# Interface changes in a minibinder against a Terasakiella hemerythrin

A tyrosine on a helix of the target, a putative hemerythrin from Terasakiella, sits at the center of this site, where all three helices of a 65-residue minibinder converge on it. Around it, hydrophobic side chains mingle with charged ones.

Target sequence: MSFKWQESMSVGISVVDDDHKKLIAMIEQFRGLVDTLNEKSEKEAAIELDQVFYLLHDFTKTHFRREEMIMKALKYPDVKRHVVLHQELIKQLMTAYGKFKEERTKGNLQGPINELATLLNQWIVNHILQEDLQLKRMKKPTA

Starting binder sequence: SKEEIRSKIRMYKSQLRSLENDPGGEAGKRISDEIRRFFGNPHLTIEEAKAFLRFAIRNYERMLQ

Folding the sequences together gives this model.
């Protein structure tokens, strides 16, 4: 299932919304590569997936740092829990990518790629559509 | 923010210049080894590392548009 940005996903903070738009686009780029995997050599597909995953991982860390700084500045009540959630999500992504790299050396490409794509979709639902959207409903203290 | 994206572009461009000018120097080796470790590919060539850095630059530049 593909995701597109919709206004109902807005958390009321434009720079966070912009990051979420970019994250969704990068995850859909990764999914697009997975969906066209059989149209490419395995080497070509692995290179493109590595490159897109690197950038997704790099931008995610930047986004999480920015989101945490904004939450702290606005004195949101759940910042510590959100920081722990972000750390766990990065760990999950790197563990799944490590498994993909390991299985790739054994010639197993399709299964681990599908698992990684599934994790990225769950990440959209759990983080953007559930955890970050709650920021819109929280009472923000005036700084 | 766009400034953070520009900062990343500057960083990747600096890394690309290091690999173009002196790939065997201390900075060039550090950059290429970091890329090799992330991808789990110890045989990744300098030209492949440069290609990745160009890919990264293009993608972050697209985010500014």
């Amino acid at each position: 299932m593909s995701f597109k940005w919709q206004e109902s996903m807005s958390v009321g903070i434009s720079v966070v919304d912009d990051d979420h738009k970019k994250l969704i686009a990068m995850i859909e780029q990764f999914r697009g590569l997975v969906d066209t995997l059989n149209e490419k050599s395995e080497k070509e597909a692995a290179i493109e997936l590595d490159q897109v995953f690197y950038l997704l991982h790099d931008f995610t860390k930047t986004h999480f740092r920015r989101e945490e700084m904004i939450m702290k500045a606005l004195k949101y009540p759940d910042v510590k829990r959100h920081v722990v959630l972000h750390q766990e999500l990065i760990k999950q992504l790197m563990t799944a990518y490590g498994k993909f790299k390991e299985e790739r050396t054994k010639g197993n490409l399709q299964g681990p790629i599908n698992e990684l794509a599934t994790l990225l979709n769950q990440w959209i639902v759990n983080h953007i559509l559930q955890e970050d959207l709650q920021l819109k409903r929280m009472k923000k203290p005036t700084a | 923010s766009k400034e953070e994206i520009r900062s990343k572009i500057r960083m990747y461009k600096s890394q690309l210049r290091s690999l173009e000018n002196d790939p065997g120097g201390e900075a060039g080796k550090r950059i290429s080894d970091e890329i090799r470790r992330f991808f789990g590919n110890p045989h990744l060539t300098i030209e492949e590392a440069k290609a990745f850095l160009r890919f990264a630059i293009r993608n972050y530049e697209r985010m500014l548009q």

That tyrosine is the target's Tyr54. Binder helix 1 runs past target Asp58, Thr62 and Arg66, helix 2 reaches target Phe53, His57 and Met94, and helix 3 covers target Gln51 and Leu55. Nothing here is measured: the structures and the effects on binding are all computed predictions. Each step changes the current lead, the best design so far, and is compared with it.

## Step 1: Phe39Leu/Phe55Gly

Phe39Leu/Phe55Gly appears to impair predicted binding. On binder helix 2, Phe39 lies against target Asp50 and Tyr54, with a backbone hydrogen bond to target Arg104; leucine keeps only Asp50. On helix 3, Phe55 covers target Gln51 and Leu55, whereas glycine only grazes Gln51. Binder Phe52 and Ala56 gain backbone hydrogen bonds to that glutamine, but these probably cannot make up for the lost nonpolar surface. The starting design remains the current lead.

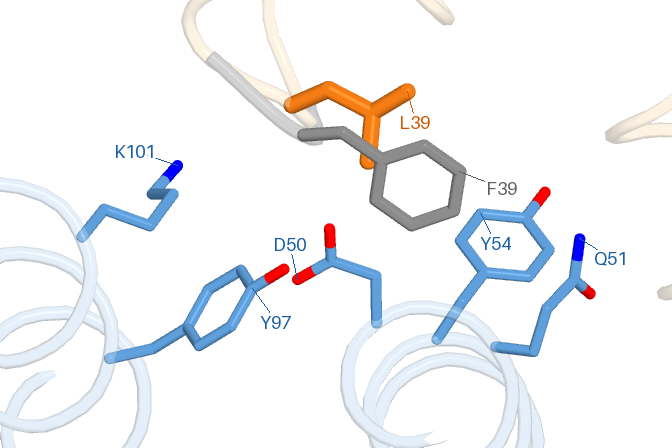
Phe39Leu, with the old side chain in gray, the new one in orange, and target Asp50, Gln51, Tyr54, Tyr97 and Lys101 in blue. In every panel, a dashed line is a polar contact in that particular model; the discussion ignores those that don't recur across predictions.

## Step 2: Tyr12Met/Phe39Gly/Phe55Trp

In brief, the prediction for Tyr12Met/Phe39Gly/Phe55Trp is much worse. The variant cannot be placed reliably on the target, so only the old contacts offer clues. Binder Tyr12, on helix 1, touches target Tyr54 and donates a hydrogen bond to target Asp58, which methionine cannot do. Glycine removes another ring from beside Tyr54, and tryptophan adds bulk over target Leu55. Any of these could contribute, and none is kept.

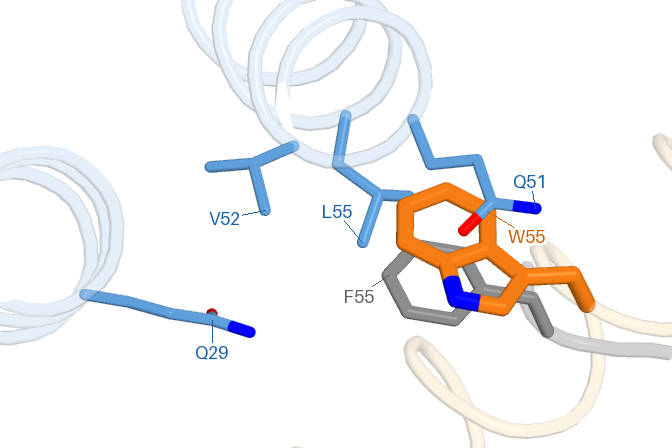
Phe55Trp beside target Gln29, Gln51, Val52 and Leu55.

## Step 3: Asn59His/Tyr60Trp

Following Asn59His/Tyr60Trp, the target is expected to be bound less well than by the current lead. Both helix 3 positions stay on target Leu55 and now reach target Met26, and the tryptophan also meets target Phe59. However, the hydrogen bond from binder Tyr60 to target Asp58 disappears. The added packing may not repay that loss, although the histidine could also be responsible. The pair is dropped.

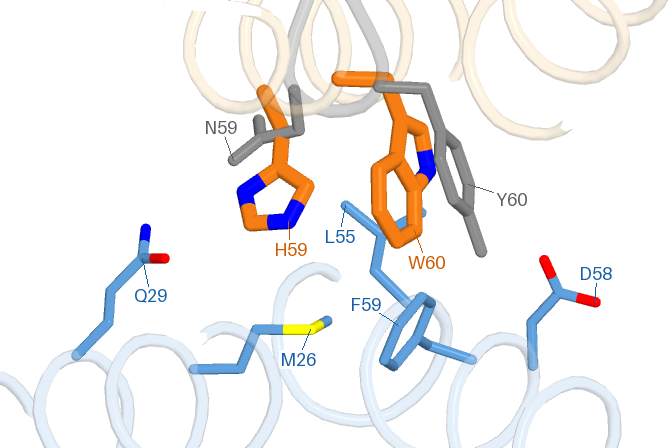
Tyr60Trp and Asn59His with target Met26, Gln29, Leu55, Asp58 and Phe59.

## Step 4: Phe38His

Phe38His is predicted to be strongly unfavorable for binding. Binder Phe38, on helix 2, nestles among target Phe53, Tyr54, His57, Met94 and Tyr97. With histidine there, no dependable bound arrangement emerges. This lone change suggests that a smaller, more polar ring is a poor match for the largely hydrophobic pocket, since it buries less surface and costs more to strip of water. The current lead is unchanged.

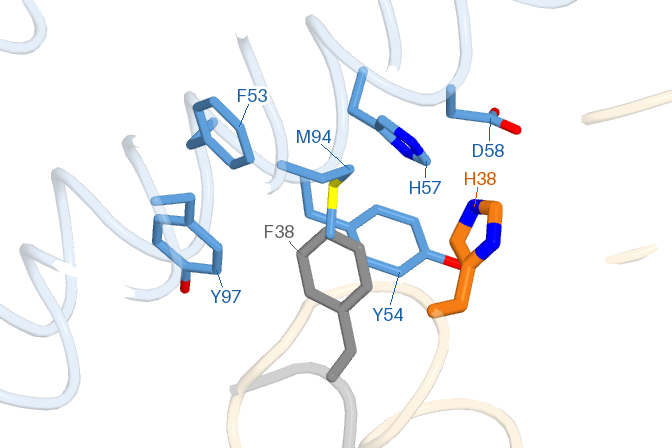
Phe38His, laid onto the earlier design's pose, among target Phe53, Tyr54, His57, Met94 and Tyr97.

## Step 5: Glu4Lys/Phe55Met/Tyr60Asn

Glu4Lys/Phe55Met/Tyr60Asn appears to impair modelled binding severely. The binder's position becomes uncertain. Its Glu4, on helix 1, forms a salt bridge with target Arg66, and lysine would put like charges together. The other changes remove aromatic rings from target Leu55, and asparagine may be too short to reach target Asp58. These effects cannot be separated, and all three changes are discarded.

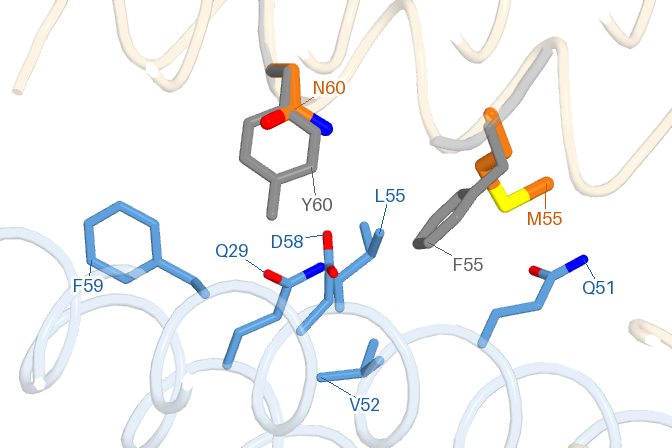
Phe55Met and Tyr60Asn, superposed on the earlier design's pose, near target Gln51, Leu55, Asp58 and Phe59.

## Step 6: Glu4Asp/Ala51Arg

In a word, the prediction for Glu4Asp/Ala51Arg is better. Aspartate keeps the salt bridge to target Arg66 with a shorter, less flexible side chain. At binder position 51, on helix 3, neither alanine nor arginine makes a lasting contact with the target in this comparison. The contacts therefore do not explain the gain. Both changes enter the current lead.

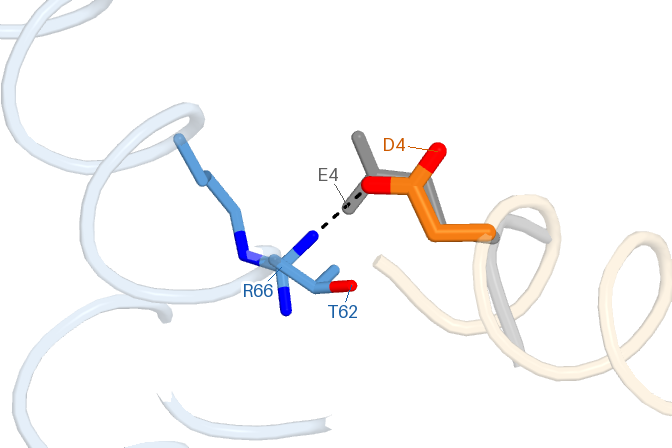
Glu4Asp beside target Thr62 and Arg66.

## Step 7: Phe52Leu

Following Phe52Leu, the target is predicted to be bound better than by the current lead. On helix 3, leucine touches target Gln51 and Tyr54, just as phenylalanine does. The differences lie nearby: binder Tyr60 gains target Phe59, while binder Phe39 takes over target Tyr97 from binder Phe38 and shifts its backbone hydrogen bond from target Arg104 to Lys101. The smaller side chain may let the helices settle more comfortably around Tyr54. The change is carried forward.

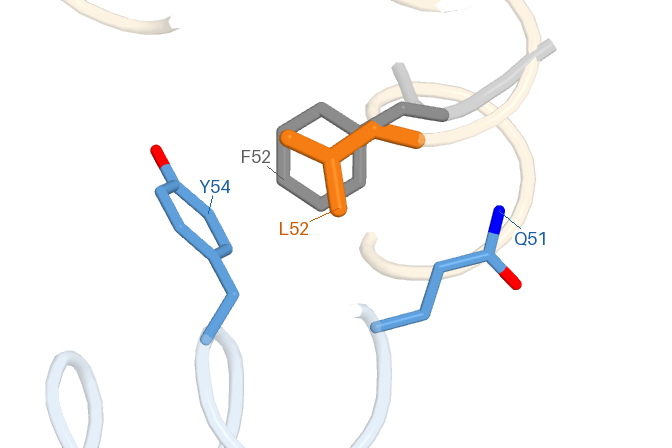
Phe52Leu against target Gln51 and Tyr54.

## Step 8: Lys8Leu/Arg17Asp/Asn59Ser

Lys8Leu/Arg17Asp/Asn59Ser is computed to be highly unfavorable for binding. Binder Lys8, on helix 1, makes a salt bridge with target Asp58 and a hydrogen bond with target Thr62; leucine only brushes them. Serine scarcely reaches target Leu55, and binder Met63 loses target Phe59. Binder position 17 has no persistent target contact either way, though reversing its charge could act indirectly. No single change can be blamed, and the set is dropped.

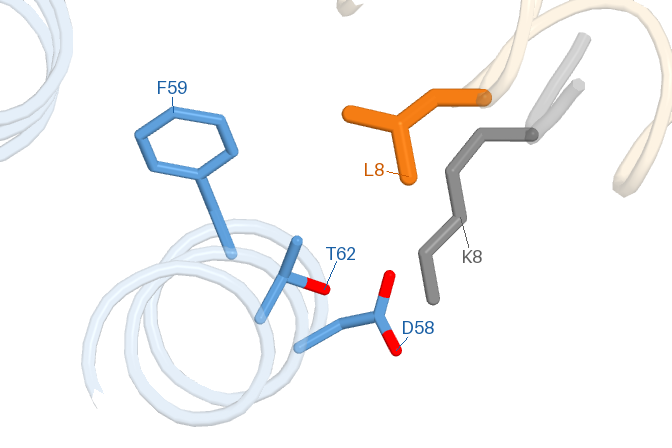
Lys8Leu with target Asp58, Phe59 and Thr62.

## Step 9: Phe55Leu/Asn59Leu

Phe55Leu/Asn59Leu appears to weaken predicted binding sharply. In the current lead, binder Phe55 spans target Gln51, Val52 and Leu55, and binder Asn59 also touches that leucine. The variant gives no trustworthy complex. Both replacements are hydrophobic, which suggests that shape matters on this patch as well as nonpolar character. Neither is kept.

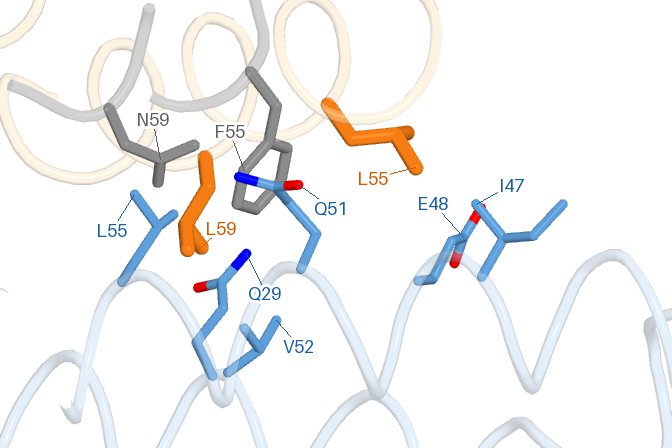
Phe55Leu and Asn59Leu near target Gln29, Gln51, Val52 and Leu55.

## Step 10: Phe55Asn/Tyr60Asp

Summed up briefly, the modelled result of Phe55Asn/Tyr60Asp is far worse. No convincing placement is found. Small polar groups replace the binder rings that cover target Val52, Leu55 and Phe59. The aspartate would also bring a negative charge toward target Asp58, where tyrosine offers a hydrogen bond. Lost burial and repulsion are both plausible causes, and the current lead stands.

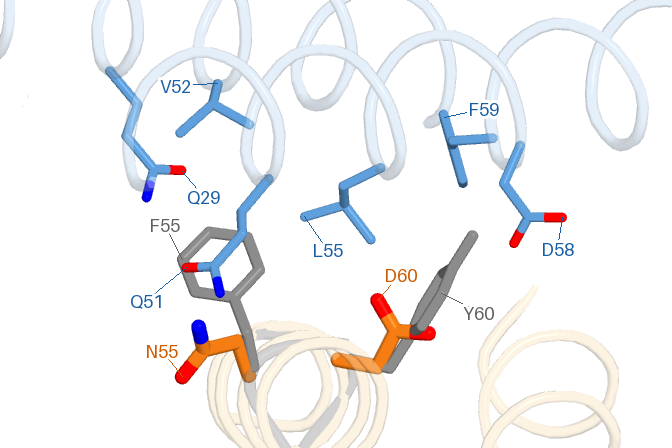
Tyr60Asp and Phe55Asn, laid onto the earlier design's pose, with target Gln51, Val52, Leu55, Asp58 and Phe59.

## Step 11: Phe38Tyr/Ala56Val/Asn59Ser

Following Phe38Tyr/Ala56Val/Asn59Ser, the target is expected to be bound better than by the current lead. Binder Tyr38 fills the same pocket as phenylalanine and adds a hydrogen bond to target His57. It also regains contact with target Tyr97 and a backbone hydrogen bond to target Lys101, both of which binder Phe39 gives up.

On helix 3, Ala56 only skims target Leu55, whereas valine rests against target Tyr54. Binder Ser59 maintains the contact with target Leu55. Elsewhere, binder Ser1 gains a backbone hydrogen bond to target Arg66, and binder Lys8 loses its bond to target Thr62. The new hydroxyl and the fuller packing around Tyr54 may both help, but neither is tested alone. All three changes join the current lead.

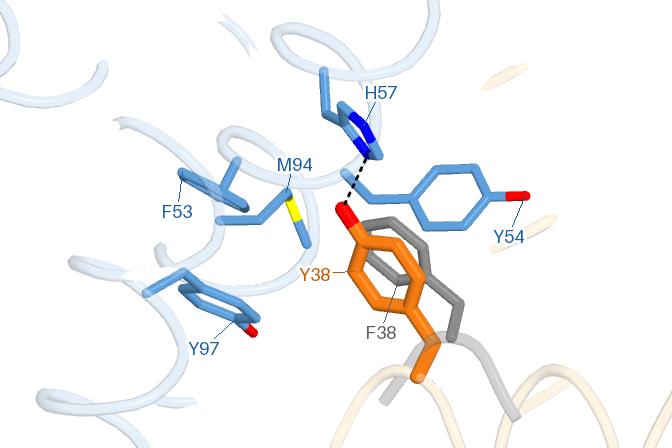
Phe38Tyr among target Phe53, Tyr54, His57, Met94 and Tyr97.

## Step 12: Lys8Leu

Lys8Leu is predicted to be roughly neutral for binding. Leucine trades the salt bridge with target Asp58 for packing against target Thr62. Binder Asp4 adds packing against target Arg66, while binder Ser1 loses its bond there. The lysine's salt bridge thus seems replaceable in this background, so the drop in step 8 may owe more to the accompanying changes or the earlier context. The current lead keeps lysine.

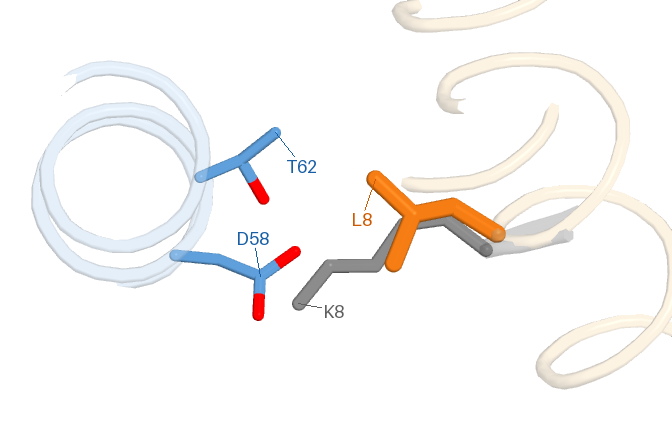
Lys8Leu beside target Asp58 and Thr62.

## Step 13: Asp4Trp/Tyr60Lys/Met63Glu

Asp4Trp/Tyr60Lys/Met63Glu appears to impair computed binding greatly. Tryptophan forfeits the salt bridge to target Arg66 and makes only glancing contact with target Thr62 and Met69. Binder Lys60 pairs with target Asp58 but loses the tyrosine's contact with target Leu55 and its hydrogen bond to the backbone of target Phe59. Near the end of helix 3, Glu63 retains target Lys22 but not target Met26 or Phe59. The new salt bridge apparently cannot offset these losses, and the changes are rejected.

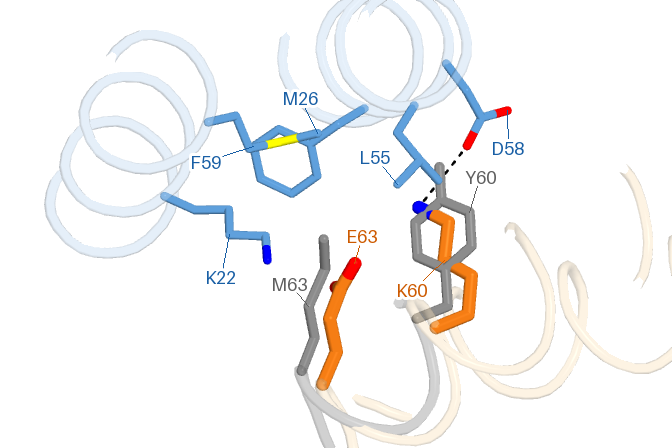
Tyr60Lys and Met63Glu with target Lys22, Met26, Leu55, Asp58 and Phe59.

## Step 14: Lys8Glu

The short verdict on Lys8Glu is much worse predicted binding. The binder no longer takes up a well-defined position. Because leucine is tolerated here, the missing salt bridge alone is an unlikely cause. More probably, the glutamate is repelled by target Asp58, which also accepts hydrogen bonds from binder Tyr12 and Tyr60. Lysine stays.

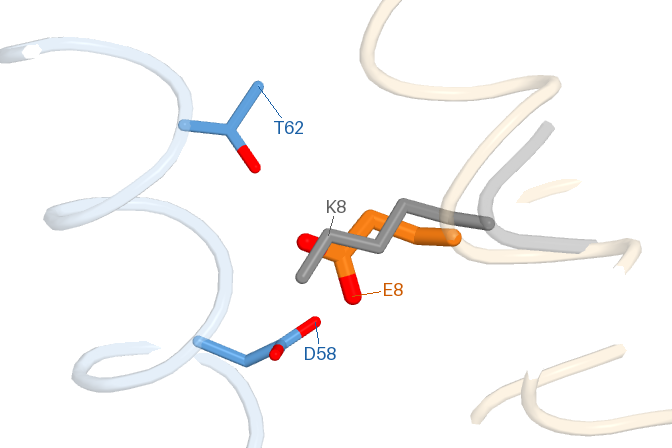
Lys8Glu, superposed on the earlier design's pose, next to target Asp58 and Thr62.

## Step 15: Leu52Tyr/Tyr60Arg

Following Leu52Tyr/Tyr60Arg, the target is predicted to be bound far less well than by the current lead. The complex is too uncertain to show new contacts. Tyrosine may crowd target Gln51 and Tyr54, consistent with leucine outdoing phenylalanine there. Arginine could pair with target Asp58, but would place a charge by the nonpolar target Leu55. Neither change is adopted.

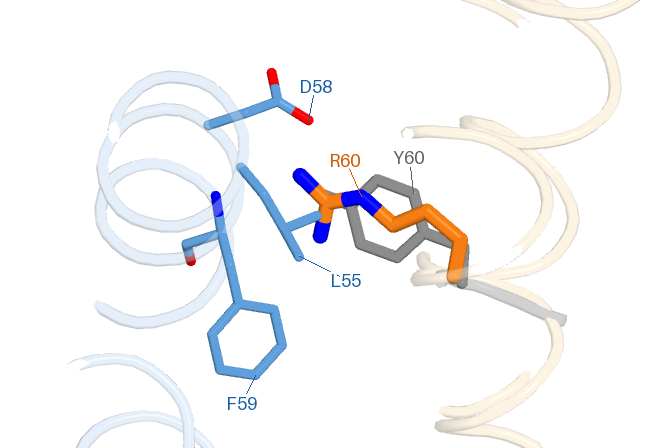
Tyr60Arg, laid onto the earlier design's pose, near target Leu55, Asp58 and Phe59.

## Step 16: Arg37Leu

Arg37Leu is about neutral for modelled binding. This helix 2 position lies at the rim of the interface, where either side chain makes only marginal contact with target Lys101. That probably explains why removing the charge matters so little. The current lead keeps arginine.

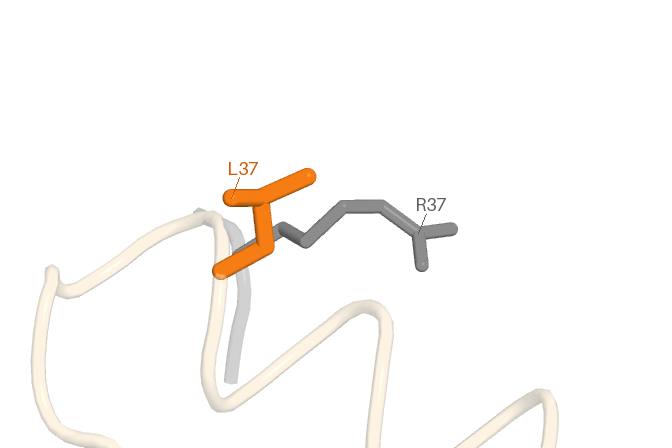
Arg37Leu, with no target residue close enough to be drawn.

## The resulting design

The best design overall comes from step 11 and carries Glu4Asp/Phe38Tyr/Ala51Arg/Phe52Leu/Ala56Val/Asn59Ser. It is predicted to bind far better than the starting design, with a confidently modelled interface. In this complex, binder Arg51 forms a salt bridge with target Glu44, a contact not evident in step 6.

Final binder sequence: SKEDIRSKIRMYKSQLRSLENDPGGEAGKRISDEIRRYFGNPHLTIEEAKRLLRFVIRSYERMLQ

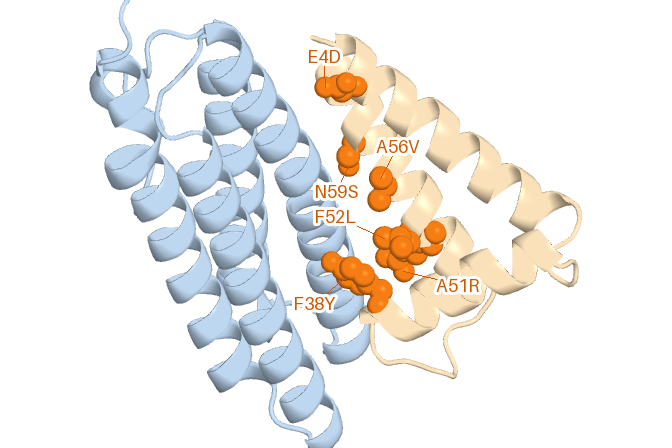
The whole final complex, with the target in pale blue, the binder in pale orange, and side chains that differ from the start as orange spheres.

## What this target wants from a binder

The predictions favor enclosing target Tyr54 with binder Tyr12, Tyr38 and Phe39, together with the compact Leu52 and Val56. Binder position 38 calls for a large, mostly nonpolar ring: phenylalanine fits, tyrosine adds a bond to target His57, and histidine fares badly.

On helix 3, they favor binder Phe55 and Tyr60 over target Leu55, and binder Met63 against target Met26 and Phe59. Every variant replacing one of these binder residues loses ground, although always alongside other changes.

For charge, they favor an acid at binder position 4, facing target Arg66, and lysine or leucine at position 8, with binder Tyr12 and Tyr60 donating hydrogen bonds to target Asp58. They argue against placing an acid near that aspartate, stripping the rings from binder positions 39, 55 and 60, or exchanging hydrophobic contacts for charged side chains, even where a new salt bridge can form.